Antibody Fv design against the activator of 2-hydroxyglutaryl-CoA dehydratase

The target is a bacterial activator of 2-hydroxyglutaryl-CoA dehydratase.

Target sequence: MHQFLVGLDIGSTTVKAIVVDAATDKTIWQDYQRHETRQPEKVLEFLRRMEADAGIAAGNTRIFVTGSGGGTIAEMIGAKFVQEVHAVPRRREAPS

Starting Fv, numbered sequentially along each chain: VH: EVQLVESGGGLVQPKGSLKLSCAASGFTFSNYWMNWVRQAPGKGLEWVARIKGKANNYVTYYADSVKDRFTISRDDSQSMLYLQMNNLKTEDTAMYYCVRNAIPYWGQGTSVTVSS VL: DIQMTQSPASLSASVGETVTITCRASGNIYRSLAWFQQKQGKSPQLLVYNANNLADGVPSRFSGSGSGTQYSLKINSLQPEDFGSYYCQHNDPESWTFGGGTKLEIK

The two are predicted to dock like this:
């Protein structure tokens, strides 16, 4: 099975995202931007760009979310993409 | 290493047909959206068509200039992308490139000349 | 549909100069913009994606910037191998849109 892996890190001022091709371990997309307290809107913007650029979809992608409000945002992403999304505690539990 | 190799170009008369091929390697082809992009001699780049991946049910899109004349298709089992070009016009004369969505890699191109 | 207006169409510069190429989108493209370099007789190659992320192997004298509707590619300390054509590209789920291109020539 070949999948894309998406990491979203919602920090205090920025959202960071990465898409990795699981078969090659290569990064095929990344970005970070200030969210200006509009974290859900920025996350949705990133997801739409990842779809257009990398072709992520429910059938080929696993999404992991860390950081502030990750559980709520993971629920939003799951509803929007009909996708299994994992909220992961930041820092101490998710070494990169 | 990602490689894309186009073939099937050549000289064809107006209203003729031609089928281009692109052999892909170095990545899981079925996961990636694929495109054709063309460049007329001395001109800029023009997107022609897209076919999405397996997870997107292979949905296709076309530039208006080629809609109803060109058909993009793929064979994931052979890692091949195709462009069937029908009812060719002189303005279809160009180098045709096979291009993957991000990170985009381009083939070397195959030349199509439509001339009476 | 988003339209991309790239300027200038052609540019002459000397080795060692700094040049800037711009793209304007007809609407907000949310930094979904890439830059490609095409040397004479070759296929385009990715320089920058997401407005300011340098692709692997691209020299640091290249940089991209911009947001909203206006984007730029800057080449510091121009080298002989930098001459050729440059294209911006916007990507959305249905299609790609290319700018008209900029031919960078040696003065």
């Amino acid at each position: 099975m070949h999948q894309f892996l998406v990491g979203l890190d919602i920090g205090s001022t920025t959202v960071k995202a990465i898409v990795v091709d699981a078969a090659t371990d290569k990064t095929i997309w990344q970005d970070y931007q200030r969210h200006e307290t509009r974290q859900p809107e920025k996350v949705l913007e990133f997801l739409r760009r990842m779809e257009a650029d990398a072709g992520i979809a429910a059938g080929n992608t696993r999404i992991f979310v860390t950081g502030s409000g990750g559980g709520t945002i993971a629920e939003m992403i799951g509803a929007k993409f009909v996708q299994e999304v994992h909220a992961v505690p930041r820092r101490r539990e998710a070494p990169s | 290493e990602v490689q894309l190799v186009e073939s099937g170009g050549g000289l064809v008369q107006p209203k003729g047909s031609l089928k281009l091929s692109c052999a892909a390697s170095g990545f899981t082809f079925s996961n990636y959206w694929m495109n054709w992009v063309r460049q007329a001699p001395g001109k800029g780049l023009e997107w022609v068509a897209r076919i999405k991946g397996k997870a997107n049910n292979y949905v296709t899109y076309y530039a208006d200039s080629v809609k109803d004349r060109f058909t993009i298709s793929r064979d994931d089992s052979q890692s091949m992308l195709y462009l069937q070009m029908n009812n060719l016009k002189t303005e279809d004369t160009a180098m045709y490139y096979c291009v993957r969505n991000a990170i985009p890699y381009w083939g070397q191109g195959t030349s199509v000349t439509v001339s009476s | 549909d988003i339209q991309m207006t790239q300027s200038p169409a052609s540019l002459s510069a000397s080795v060692g100069e700094t040049v800037t190429i711009t793209c304007r989108a007809s609407g907000n493209i949310y930094r979904s913009l890439a830059w490609f370099q095409q040397k004479q007789g070759k296929s385009p190659q990715l320089l920058v994606y997401n407005a300011n992320n340098l692709a692997d192997g691209v020299p640091s004298r290249f940089s991209g910037s911009g947001s909203g509707t206006q984007y730029s590619l800057k080449i510091n300390s121009l080298q002989p191998e930098d001459f050729g054509s440059y294209y911006c590209q916007h990507n959305d789920p249905e299609s790609w849109t290319f700018g008209g291109g900029t031919k960078l020539e040696i003065k």

All structures and outcomes here come from computation, and none has been measured.

Round 1. The edit is VH I103Y in CDR-H3, where the isoleucine rests against target strand residue I28. The variant ranks better than the starting design and becomes the reference. Y103 keeps I28 and also reaches target K26, which now forms a salt bridge with VL D56. Meanwhile, VL N50 stops touching target D31, and VL N91 no longer lies against target A52. The longer aromatic side chain probably helps by covering both I28 and the aliphatic stem of the lysine.

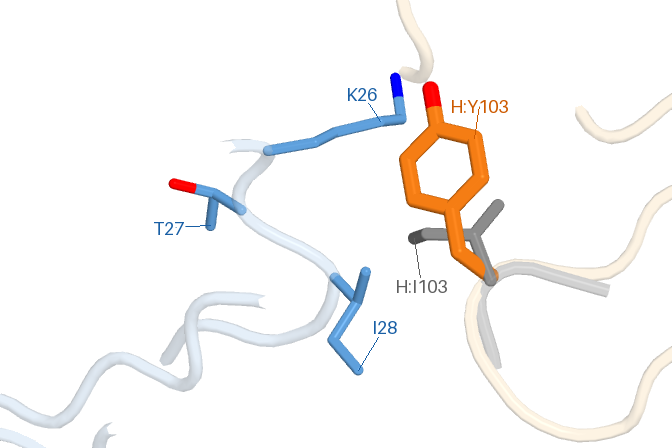
VH I103Y beside target K26, T27 and I28, with the old side chain gray, the new one orange and the target's residues blue. Only one of the repeated predictions is pictured each time, with dashes for its possible hydrogen bonds; the text counts only contacts that most of the models share.

Round 2. VH N31A shortens a CDR-H1 residue that lies against target F4. The ranking is essentially unchanged, and the reference stays. A31 touches both F4 and Q3 of the target, so a methyl group seems to serve here about as well as the amide.

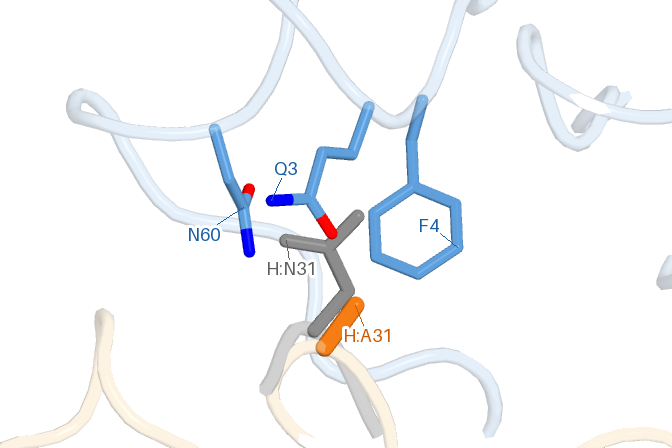
VH N31A with target Q3, F4 and N60.

Round 3. VH A102I enlarges a CDR-H3 residue that sits against target helix residue D53. This variant scores below the reference and is dropped. I102 touches target I28, W29, D53 and A54, but the wider contact brings no benefit. A branched side chain may crowd this spot between strand and helix.

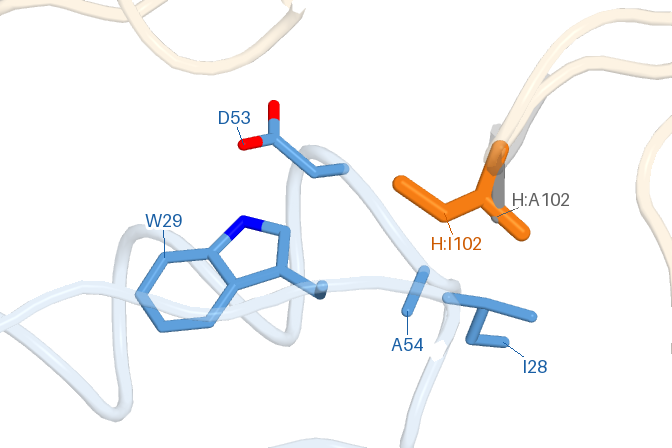
VH A102I with target I28, W29, D53 and A54.

Round 4. VH A55S, VL N50I and VL P93N are made together. VH A55 in CDR-H2 touches target G59 and N60, and VL P93 in CDR-L3 touches target A52. VL N50 in CDR-L2 lies against target W29 and hydrogen-bonds to R49 and the Q30 backbone. The result is a large predicted loss, and the edits are discarded. No reliable binding arrangement emerges. Isoleucine cannot make the side-chain hydrogen bonds of N50, which is a plausible cause, though the other edits may contribute.

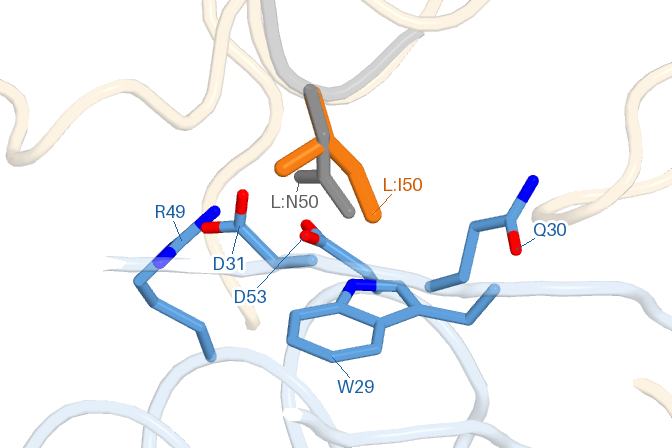
VL N50I, with the variant laid onto the earlier design's pose, near target W29, Q30, D31, R49 and D53.

Round 5. This round combines VH A55Q, VH Y103L and VL R31L. VH A55 meets target G59 and N60, and VH Y103 covers target K26 and I28. VL R31 in CDR-L1 forms a salt bridge with target D31 and touches Q33, while sitting near the similarly charged R49. The variant ranks far worse, so the reference holds. Its placement on the target is too uncertain to read contacts from. Removing a salt-bridging charge and an aromatic ring could both matter, but their effects cannot be separated.

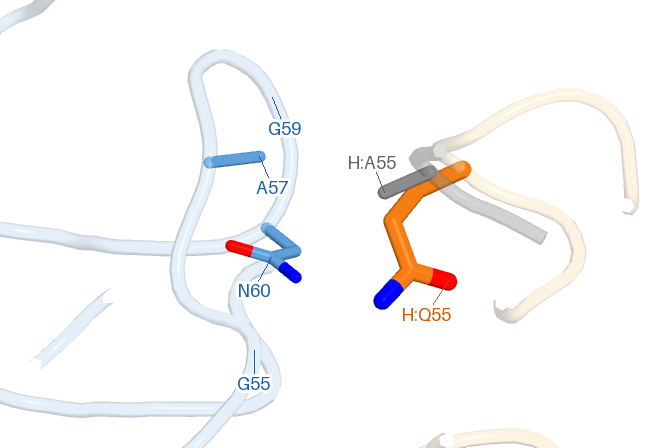
VH A55Q with target G55, A57, G59 and N60.

Round 6. The edits are VH N31A, VL N52R and VL D92N. VH N31 touches target F4, VL N52 in CDR-L2 has no stable contact, and VL D92 in CDR-L3 only grazes target A52. The combination outperforms the reference in silico, and all three edits carry forward. VL R52 forms a salt bridge with target D31, lies against target Y32 and hydrogen-bonds to its backbone. VH A31 again touches target Q3 and F4, VL N92 has no lasting partner, and VL P93 loses target A52. Since N31A alone changed little, the arginine's reach to the acidic strand residue is the likeliest explanation, although it is not isolated from D92N.

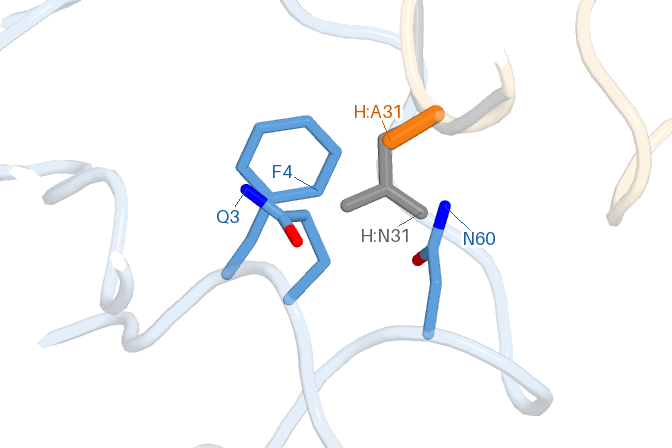
VH N31A, one of this round's edits, with target Q3, F4 and N60.

Round 7. VL N50V replaces the asparagine that touches target W29 and hydrogen-bonds to R49 and the Q30 backbone. The variant is predicted to bind much more weakly and is set aside. The Fv adopts a different pose, with V50 against target E51. As with isoleucine in round 4, a branched hydrocarbon cannot replace the amide's hydrogen bonds, which probably help fix the original orientation.

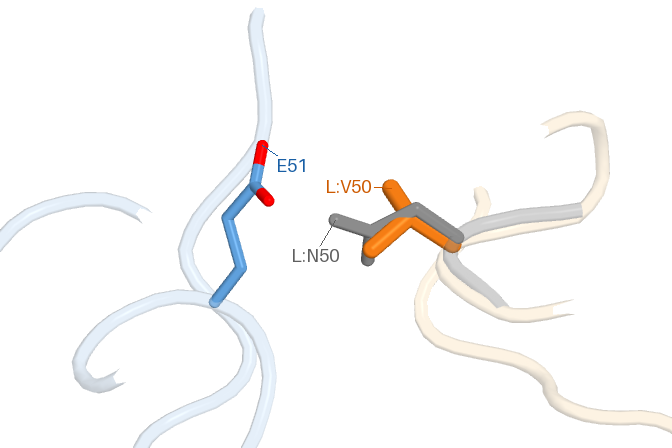
VL N50V near target E51, with the old binder laid onto the new pose.

Round 8. VL S32K changes a CDR-L1 serine that is in marginal contact with target R49 and D53. It scores far below the reference and is not kept. The pose shifts, leaving K32 just brushing target G55. VL Y30 loses target E45, VL R31 loses its salt bridge to target D31, and VL Y49 loses its hydrogen bond to target Q30. There may be too little room for lysine, and its charge could be unwelcome beside R49.

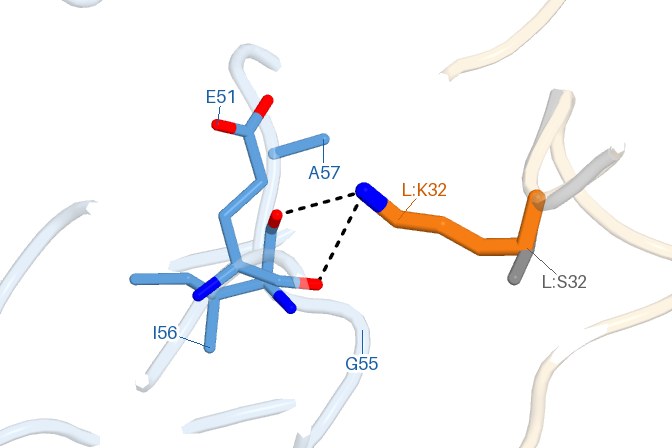
VL S32K near target E51, G55, I56 and A57, with the old binder laid onto the new pose.

Round 9. VL N91K alters a CDR-L3 residue that lies against target D53 and hydrogen-bonds to it and to the A52 backbone. The variant ranks about level with the reference, which stays in place. K91 still touches D53, but it makes neither the hydrogen bonds nor a salt bridge. The contacts do not explain why this costs so little.

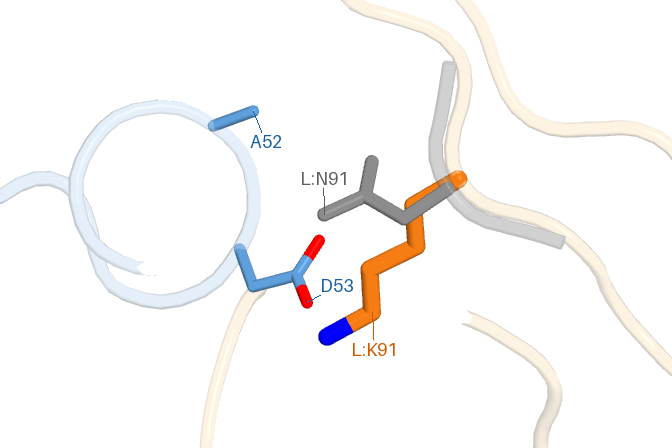
VL N91K with target A52 and D53.

Round 10. VH T28H is paired with VH A102F. T28 in CDR-H1 touches and hydrogen-bonds to target Q3, while A102 now rests on target A54. The pair underperforms badly in silico and is dropped. H28 touches Q3 without the hydrogen bond, and F102 meets target I28, D53 and A54. Crowding at VH 102 would agree with round 3, but this round alone cannot divide the loss between the edits.

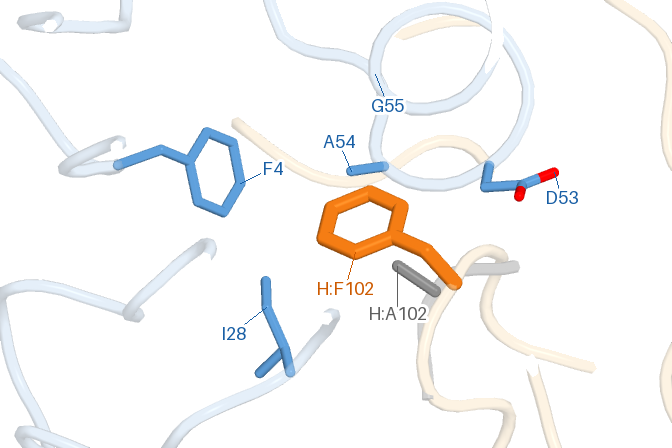
VH A102F with target F4, I28, D53, A54 and G55.

Round 11. VH Y32S, Y103F and Y105N replace three tyrosines. Y32 in CDR-H1 lies against target F4 and I28 and hydrogen-bonds to D21. Y103 covers target K26 and I28, and Y105 in CDR-H3 only skims K26. A large predicted loss follows, leaving the reference unchanged. The model finds no dependable pose. Y32S is a natural suspect because serine lacks both the ring and its reach toward D21, but no variant tests it alone.

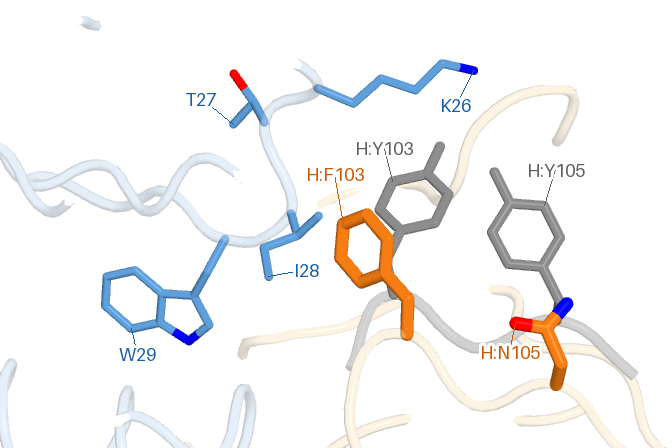
VH Y103F and Y105N with target K26, T27, I28 and W29.

Round 12. The edits are VH A31Y, VH Y103E and VL R52T. VH A31 touches target Q3 and F4, VH Y103 covers target K26 and I28, and VL R52 engages target D31 and Y32. The variant ranks far worse and is discarded. In a different pose, VH Y31 contacts and hydrogen-bonds to target Q33 and R49, VH E103 touches target R48, and VL T52 has no consistent partner. Losing the ring over I28 together with the salt bridge may undo the original arrangement, and the added bulk at VH 31 could also play a part.

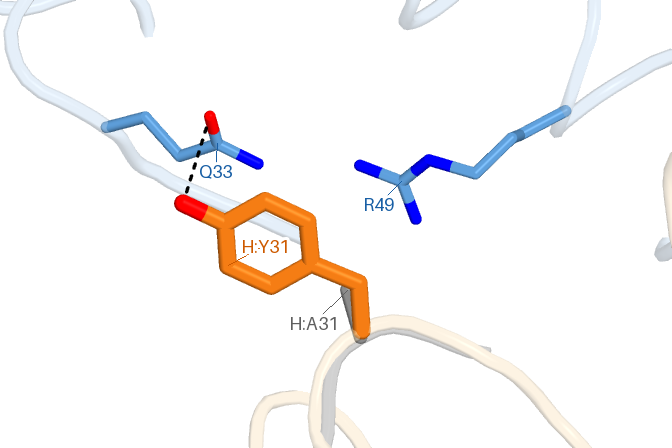
VH A31Y near target Q33 and R49, with the old binder laid onto the new pose.

Round 13. VH A31D, VH Y103G and VL S32N go in together. VH A31 sits against target Q3 and F4, VH Y103 against K26 and I28, and VL S32 lightly against R49 and D53. The set scores far below the reference and is not adopted. No pose is predicted with confidence. Glycine leaves nothing to cover I28, aspartate puts a charge beside F4, and asparagine enlarges VL 32, so any of them could be responsible.

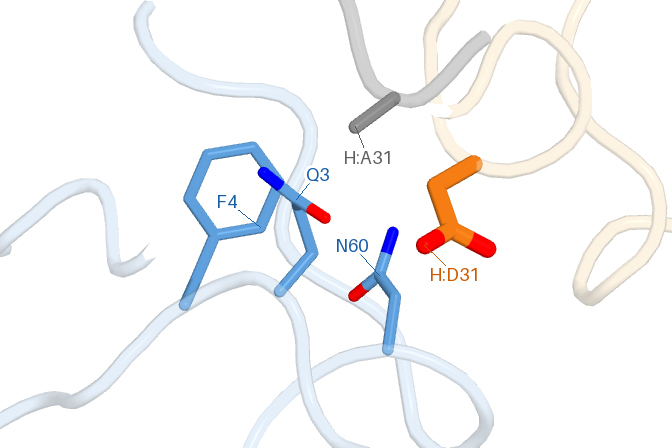
VH A31D with target Q3, F4 and N60.

Round 14. VH W33H accompanies VH N56Y. W33 in CDR-H1 lies against target A52 and G55, while N56 in CDR-H2 makes only glancing contact with target G55 and A57. The variant is predicted to bind more tightly and becomes the reference. H33 keeps only G55, whereas Y56 lies along target G55, I56 and A57 and hydrogen-bonds to the I56 backbone. VH A102 trades target A54 for D53, including a backbone-to-backbone hydrogen bond. VL S32 gains a hydrogen bond to target R49, and VH A55 loses target N60. The tyrosine may suit this loop's exposed backbone, and the smaller histidine may let the Fv settle closer, but neither edit is tested separately.

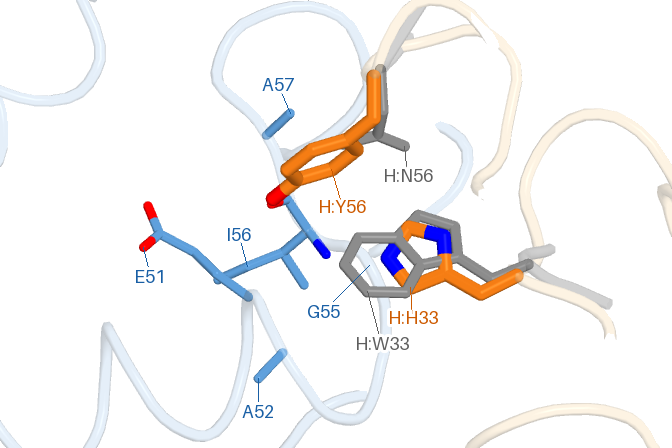
VH N56Y and W33H with target E51, A52, G55, I56 and A57.

Round 15. VH T28H is made alone, at the threonine that touches and hydrogen-bonds to target Q3. There is no clear predicted gain or loss, so T28 stays. H28 preserves both interactions, suggesting that either polar side chain can serve. This points toward A102F as the main problem in round 10, though the reference has changed since then.

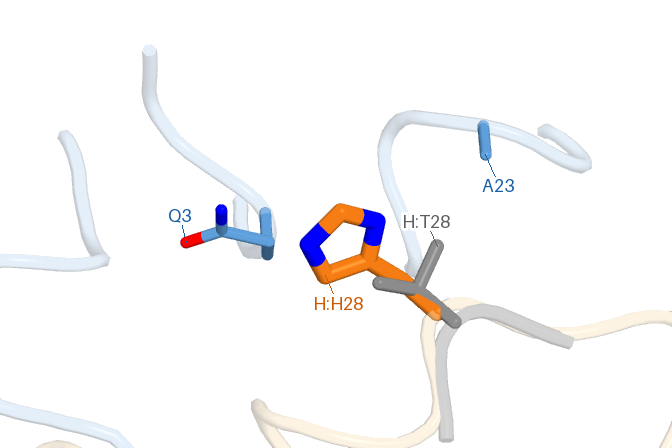
VH T28H with target Q3 and A23.

The best design is the round 14 reference, which ranks far better than the start and has a confidently predicted interface. It carries VH N31A, W33H, N56Y and I103Y, with VL N52R and D92N.

Final sequence: VH: EVQLVESGGGLVQPKGSLKLSCAASGFTFSAYHMNWVRQAPGKGLEWVARIKGKAYNYVTYYADSVKDRFTISRDDSQSMLYLQMNNLKTEDTAMYYCVRNAYPYWGQGTSVTVSS VL: DIQMTQSPASLSASVGETVTITCRASGNIYRSLAWFQQKQGKSPQLLVYNARNLADGVPSRFSGSGSGTQYSLKINSLQPEDFGSYYCQHNNPESWTFGGGTKLEIK

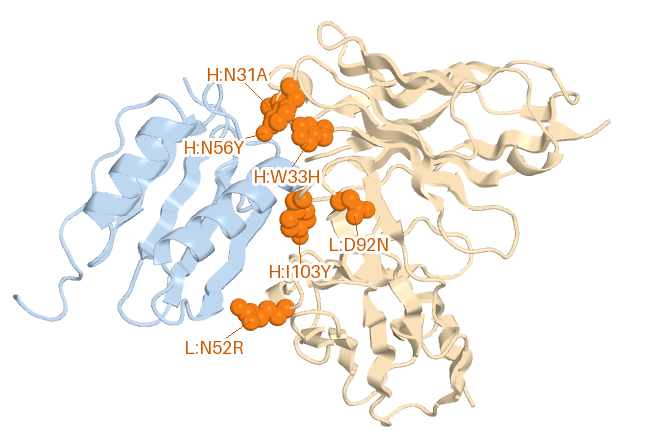
The final complex, with the target pale blue, the binder pale orange and side chains that differ from the start shown as orange spheres.

Against this target, the predictions favor aromatic VH side chains over nonpolar patches and exposed backbone. Y103 covers target K26 and I28, and Y32 spans target F4 and I28 while hydrogen-bonding to D21. Y56, introduced with H33, follows the target's G55 to A57 loop. At the helix end, the predictions favor a small VH A102, whose backbone joins VH N101 in hydrogen-bonding to target D53.

On VL, they favor polar and charged partners. R31 and R52 pair with target D31, R31 also reaches target E45, and D56 pairs with target K26. N50 links target Q30 and R49, supported by Y49 and N53 at Q30 and by the small S32 at R49.

Histidine at VH 28, alanine or asparagine at VH 31, and lysine at VL 91 appear tolerated. The predictions argue against bulk at VH 102, branched hydrophobic residues at VL 50 and lysine at VL 32. Replacing VH Y32, VH Y103 or either of those VL arginines also looks risky, although that evidence comes only from combined edits.